# Shaping an antibody against an Lrp/AsnC regulator

The target is an Lrp/AsnC family transcriptional regulator from Halobacteriales, possibly just one domain of it. Its site spans helices, strands and loops and is rich in acidic residues.

Target sequence: MVRAFIMTRVETGHAEGVLAEVSGFERVTEAKVVAGDFDLVVEAEGEEVYDVLHSASNAIRGLTHVVDTKTYVCLE

Starting antibody Fv: VH: EVKLVESGGGLVKPGGSLKLSCAASGFTFAYYTMSWVRQTADKRLEWVASIGSSNKQYYSGSVKGRFTISRDIARNILYLQMSSLRSEDTAMYYCARAVGKKRGLDYWGQGTLVTVSA VL: DVVVTQTPLSLPVSLGDQASISCRSSQSLLSSSGYNYLEWYLQKPGQSPKLLIYKASNRESGVPDRFSGSGSGTDFTLKISRVEAEDLGVYYCFQSLSKVETFGGGTKLEIK

Predicted structure:
Amino acid sequence: MVRAFIMTRVETGHAEGVLAEVSGFERVTEAKVVAGDFDLVVEAEGEEVYDVLHSASNAIRGLTHVVDTKTYVCLE
Amino acid sequence: EVKLVESGGGLVKPGGSLKLSCAASGFTFAYYTMSWVRQTADKRLEWVASIGSSNKQYYSGSVKGRFTISRDIARNILYLQMSSLRSEDTAMYYCARAVGKKRGLDYWGQGTLVTVSA
Amino acid sequence: DVVVTQTPLSLPVSLGDQASISCRSSQSLLSSSGYNYLEWYLQKPGQSPKLLIYKASNRESGVPDRFSGSGSGTDFTLKISRVEAEDLGVYYCFQSLSKVETFGGGTKLEIK
């Protein structure tokens, strides 16, 4: 089981809407609105690194109001 | 507001087939896991099948090979195609939404009754 | 399949009592990410089930704080600190860790 954190930047005024969508995703285990350079922190898990990147990170990046993501895959 | 409305239940003979529908509104259907859950007359609940945002399908052992879960993303409709029906399939069938963050079924429809009787 | 077993099957109470319902899993429900994938539902008479608790201990929005979930691994408990009339119905635990998900047999909370 692989765990990752996906930092997400969202267009102004859309953080709560994107939070709601992301929270529904099959691979997402937690999501929070945060203050700082990013607007959301999203935790995800999968059996392989590919599952996390393809099923969670790419899906989030594909949302209309998502500007940018950075994905940190947990090694331990 | 999230709304789930099941339809297609009815009386059917053993060995017969029936297709259930669940019309969903108030959320982006494609992003959620959708599930069918049934309740027998003794009030026991049984998870029947789920279809995830990646279109992966999962079935309970009691229905695997006989039931097919599917969805129409453009129309926001979840389906359950039931075949080779048995008396033990008699139940109230609920459509429910699963939220990945909770894994819990946070919205349920009102159910549609399926009766399998000779 | 993962089997979850609830006790008791029937729980008669007086209003204002504390109530406690146990759910035991045949396998650990603790994920590698540290989450216990056990949920609690309440079905009131004439209604569909409603989510009360997710990930063993998190209350769903709108659920009163007199409800609390606890436990880890294989042993889980739902507690109601002061039972009110609106709390009556059938309670179910549900494991969502495995691909094949399973409900407990239910616990009927009813007035003595």

Every structure and outcome here is a computed prediction, plausible but unmeasured. Antibody residues carry H: (heavy) or L: (light) and are numbered sequentially along each chain; unprefixed residues are the target's. The parent is the best design so far.

## Mutant 1

Q: H:G52 grazes E26. H:K101 pairs with the S23 and V28 backbones, salt-bridges E30 and hydrogen-bonds to A31. Do G to S at position H:52 and K to A at position H:101 hurt binding?

A: Yes, predicted binding weakens, so the parent stays. Alanine keeps the backbone pairing but loses E30 and A31. The smaller footprint may be responsible, although L:K55 takes over the salt bridge and the serine, still grazing E26, could contribute.

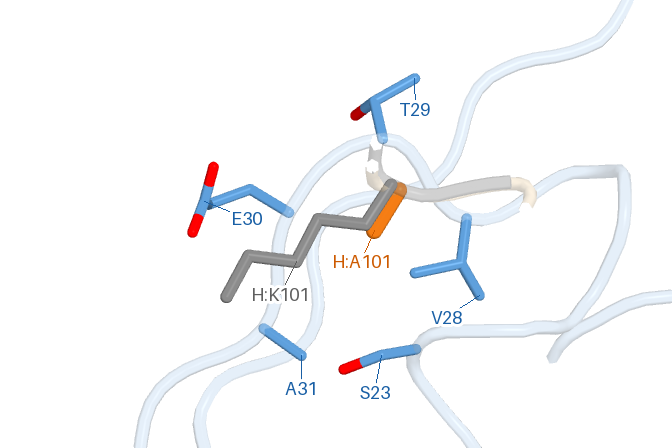
K to A at position H:101 near S23, V28 and E30, with the old side chain gray, the new orange and target residues blue. Dashes in these pictures mark polar contacts in a single prediction; the text goes by what most predictions agree on, which may be fewer bonds.

## Mutant 2

Q: H:S53 hydrogen-bonds through its backbone to E26, and L:K55 bonds to T29's backbone. Are S to T at position H:53 and K to S at position L:55 a help, a hindrance or neither?

A: A large predicted hindrance, and both are dropped. No reliable pose emerges, so contacts cannot explain why.

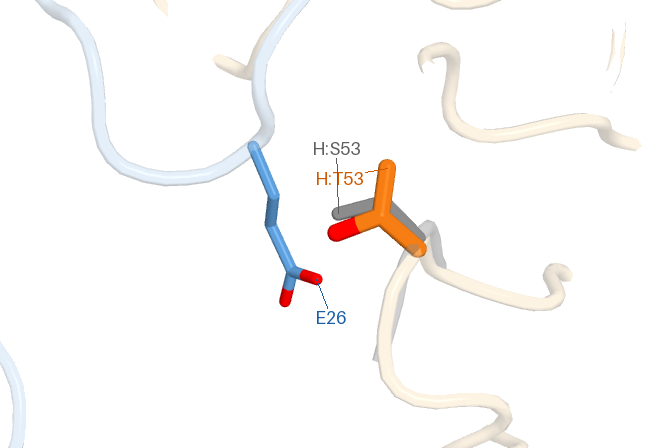
S to T at position H:53 beside E26, laid onto the parent's pose.

## Mutant 3

Q: In the third heavy-chain loop, H:V99 brushes S23 and G24, while H:K101 salt-bridges E30. What's the verdict on V to H at position H:99 with K to V at position H:101?

A: Very favourable: predicted binding improves greatly, making this the parent. Histidine packs against S23 and G24 and bonds to S23's backbone. Valine keeps the backbone pairing and nestles against S23, V28, T29 and E30. Closer packing probably outweighs the lost salt bridge, though neither substitution can claim the credit alone.

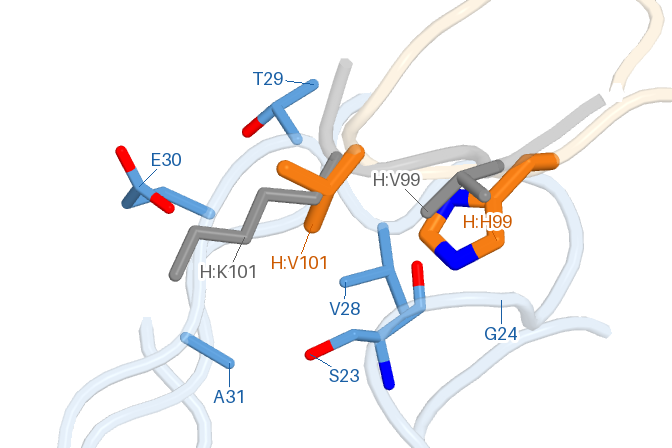
V to H at position H:99 and K to V at position H:101, with S23, G24 and V28 through A31.

## Mutant 4

Q: H:T33, in the first heavy-chain loop, hydrogen-bonds to E26. Does T to K at position H:33 leave the target more firmly bound?

A: Yes, more firmly in the prediction, and this becomes the parent. Lysine lies against E26, and H:S53 gains a bond to the target's H54. A long, positive side chain plausibly suits this acidic neighbour, although no salt bridge appears.

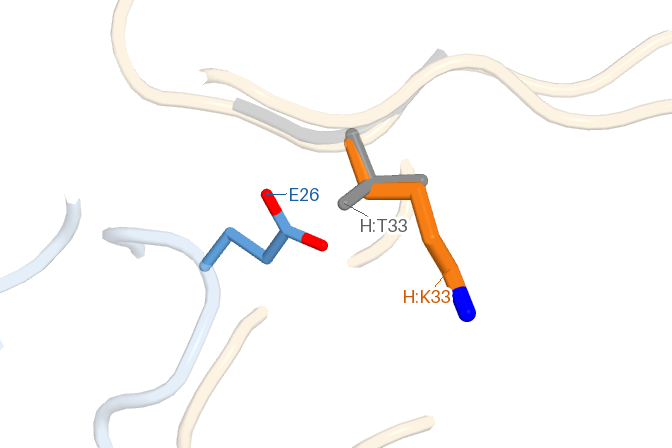
T to K at position H:33 beside E26.

## Mutant 5

Q: L:K99, in the third light-chain loop, salt-bridges E47. Is K to Y at position L:99 worth it?

A: Probably not; binding is predicted to fall, so lysine stays. Tyrosine hydrogen-bonds to E47, while other light-chain bonds to E43, E45 and T29 vanish and one to E30 forms. E47 seems to prefer a charged partner.

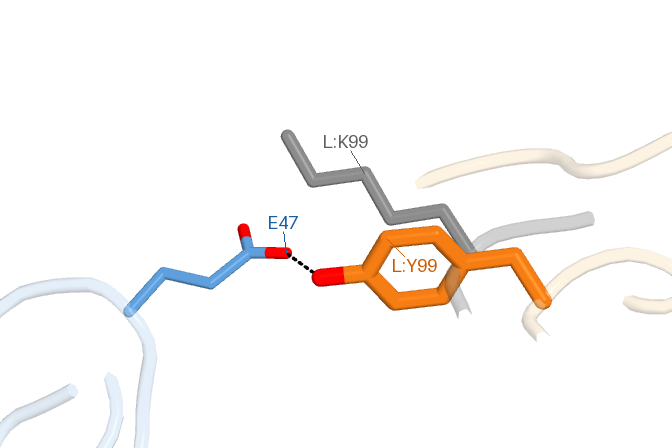
K to Y at position L:99 beside E47.

## Mutant 6

Q: H:Y31 rests against F25 and A59 and pairs with E26's backbone. Does Y to N at position H:31 hurt binding?

A: No, predicted binding is essentially unchanged, and the parent stays. Asparagine loses A59 but keeps the other contacts, suggesting the ring is dispensable.

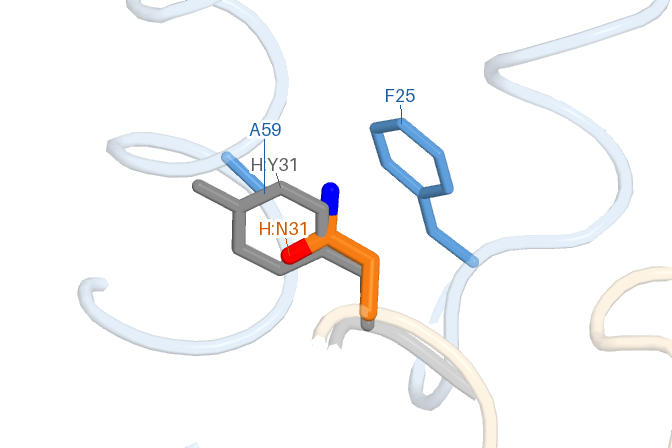
Y to N at position H:31 near F25 and A59.

## Mutant 7

Q: H:S54, in the second heavy-chain loop, skims target residues E26, Y50, D51, H54 and S55. Is S to N at position H:54 a help, a hindrance or neither?

A: A predicted hindrance, so it is dropped. Asparagine also makes only glancing contacts, and H:S53 loses its bond to the target's H54. That uncompensated loss may explain the decline.

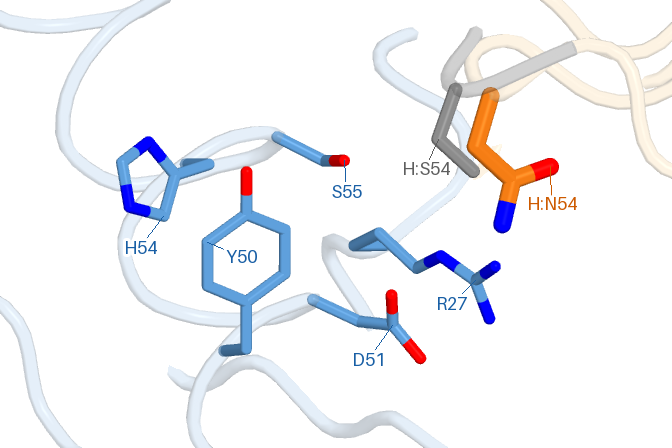
S to N at position H:54 near R27, D51 and S55.

## Mutant 8

Q: H:S54 only skims the target, while L:S33 hydrogen-bonds to R3 and E45. What's the verdict on S to E at position H:54 with S to R at position L:33?

A: Favourable: computed binding improves, giving a new parent. Glutamate salt-bridges R27, bonds to S55 and packs against Y50 and D51. Arginine salt-bridges E43 and leans on R3. Together they apparently outweigh some lost hydrogen bonds and the like charges nearby: E26 and D51 for glutamate, R3 for arginine.

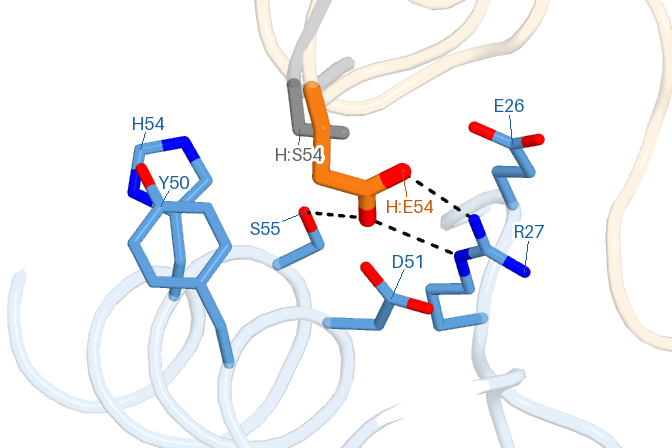
S to E at position H:54 among R27, Y50, D51 and S55.

## Mutant 9

Q: H:E54 salt-bridges R27, and H:K56 does likewise with E47 and D51. Are E to K at position H:54 and K to N at position H:56 worth it?

A: Probably not; weaker binding is expected, and neither is kept. The new lysine pairs with D51 but sits near positive R27, while asparagine hardly reaches the target. The net loss of salt bridges is a possible cause.

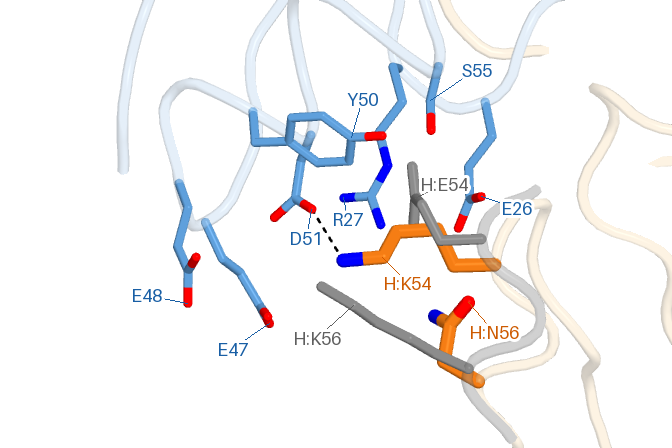
E to K at position H:54 and K to N at position H:56, near R27, E47 and D51.

## Mutant 10

Q: H:G100 pairs with G24's backbone, and L:R33 salt-bridges E43. Do G to I at position H:100 and R to Q at position L:33 hurt binding?

A: Yes, predicted binding suffers badly, so the parent stays. There is no dependable pose to inspect. Branched isoleucine might crowd the backbone pairing, but removing arginine's charge could also matter.

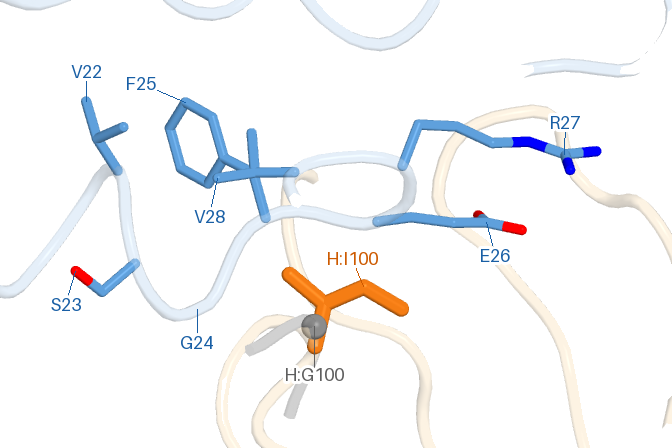
G to I at position H:100 beside V22 through V28.

## Mutant 11

Q: L:L97, in the third light-chain loop, has no lasting target contact. Does L to Y at position L:97 leave the target more firmly bound?

A: No, about as firmly in the prediction, and leucine stays. Tyrosine makes no stable contact either, presumably because this position lies outside the interface.

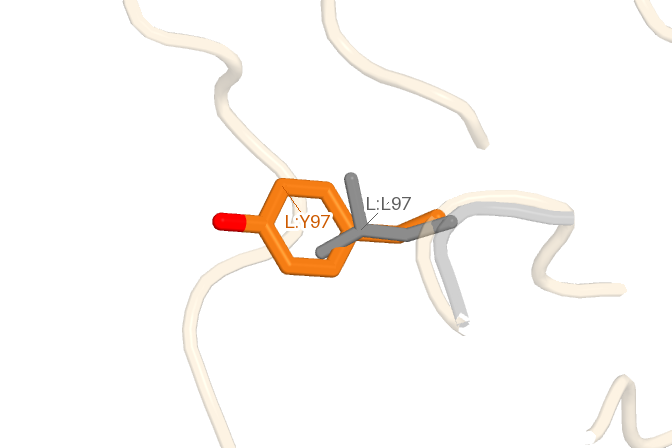
L to Y at position L:97, with no target residue close enough to draw.

## Mutant 12

Q: H:Y32 packs against E21, G24 and F25 and bonds to E21's backbone; H:G100 pairs with G24. Are Y to F at position H:32 and G to N at position H:100 worth it?

A: No, binding is predicted to fall sharply, and both are dropped. Phenylalanine keeps the packing without the bond. Asparagine adds bonds to the E26 and V28 backbones, yet contacts with S55 and D51 are lost elsewhere. The contacts leave so large a fall unexplained; replacing flexible glycine may strain the loop.

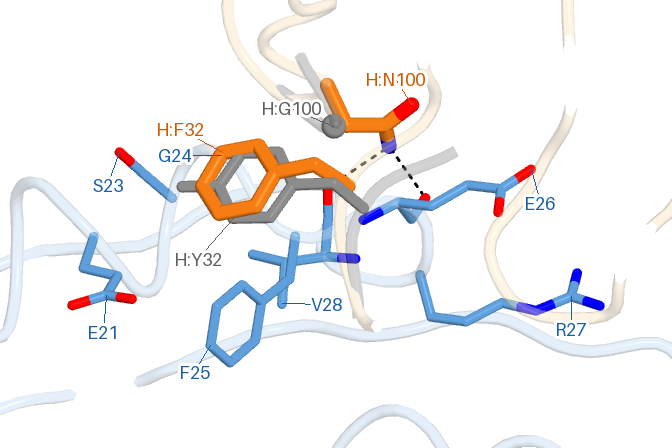
Y to F at position H:32 and G to N at position H:100, near E21, G24, E26 and V28.

## Mutant 13

Q: H:K56 salt-bridges E47 and D51 near R27, while L:K55 now just brushes T29 and E30. Are K to Y at position H:56 and K to I at position L:55 a help, a hindrance or neither?

A: Neither, really, as modelled, so the parent stays. Tyrosine packs against and bonds to D51; isoleucine holds no contact. Tyrosine's contacts and less repulsion from R27 may offset the missing salt bridges.

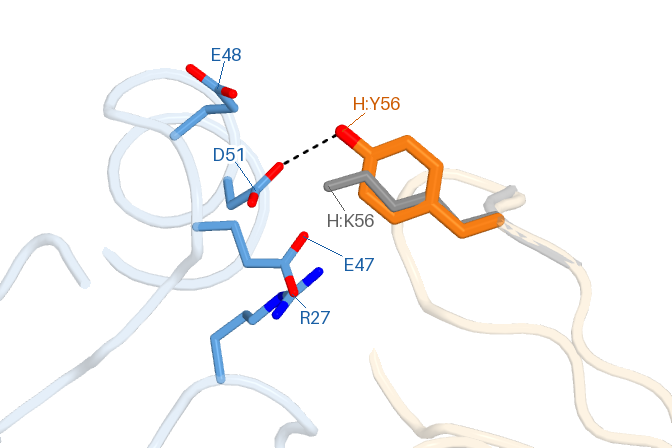
K to Y at position H:56 near R27, E47 and D51.

## Mutant 14

Q: H:T28 bonds to E21 through backbone and side chain and touches F25; H:G52 grazes E26. What's the verdict on T to S at position H:28 with G to L at position H:52?

A: Very unfavourable, with much weaker predicted binding; neither is kept. Serine loses the backbone bond, leucine presses against E26, and packing against S55 and D51 disappears elsewhere. Both mutants replacing H:G52 fare worse, hinting at limited room, though neither isolates it.

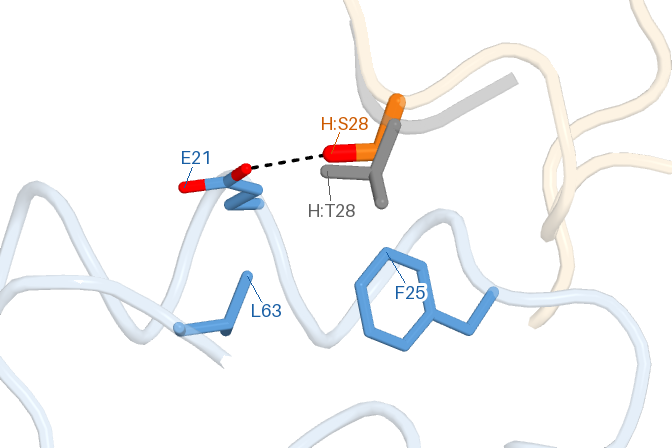
T to S at position H:28 near E21, F25 and L63.

## Mutant 15

Q: H:Y32 bonds to E21's backbone and H:H99 to S23's, and both pack against G24. Do Y to H at position H:32 and H to N at position H:99 leave the target more firmly bound?

A: No, about as firmly by prediction, and the parent stays. The new histidine packs against G24 and bonds to its backbone, while asparagine only brushes S23 and G24. Several bonds to E21 and S55 disappear, so contacts do not readily explain the tolerance.

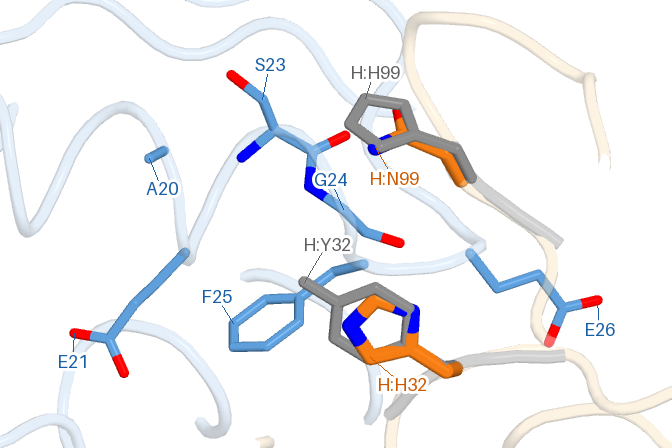
Y to H at position H:32 and H to N at position H:99, near E21, S23, G24 and F25.

## What this target wants

The best design is mutant 8: VH: EVKLVESGGGLVKPGGSLKLSCAASGFTFAYYKMSWVRQTADKRLEWVASIGSENKQYYSGSVKGRFTISRDIARNILYLQMSSLRSEDTAMYYCARAHGVKRGLDYWGQGTLVTVSA VL: DVVVTQTPLSLPVSLGDQASISCRSSQSLLSSRGYNYLEWYLQKPGQSPKLLIYKASNRESGVPDRFSGSGSGTDFTLKISRVEAEDLGVYYCFQSLSKVETFGGGTKLEIK

It carries H:K33, H:E54, H:H99, H:V101 and L:R33, and is predicted to bind far better than the start.

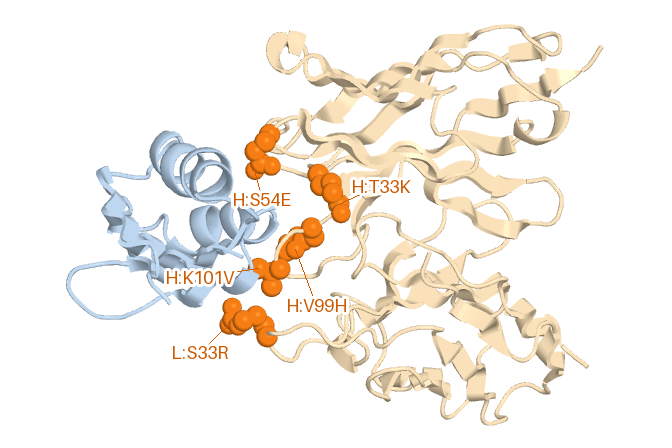
The final complex, with the target pale blue, the binder pale orange and side chains that differ from the start as orange spheres.

The predictions favor backbone pairing from H:100 and H:101 to S23, G24 and V28, with glycine followed by a compact hydrophobic residue such as valine. Around that core, they favor lysine at H:33 against E26 and at L:99 against E47. They also favor, as a pair, glutamate at H:54 facing R27 and arginine at L:33 facing E43.

H:31 and L:97 tolerate the substitutions tried, as do H:32 with H:99 and H:56 with L:55. The predictions discourage asparagine at H:54 and tyrosine at L:99. On the less certain evidence of paired substitutions, they also discourage replacing H:G52, H:S53 or H:G100, trimming H:101 to alanine, or reversing the charge at H:54.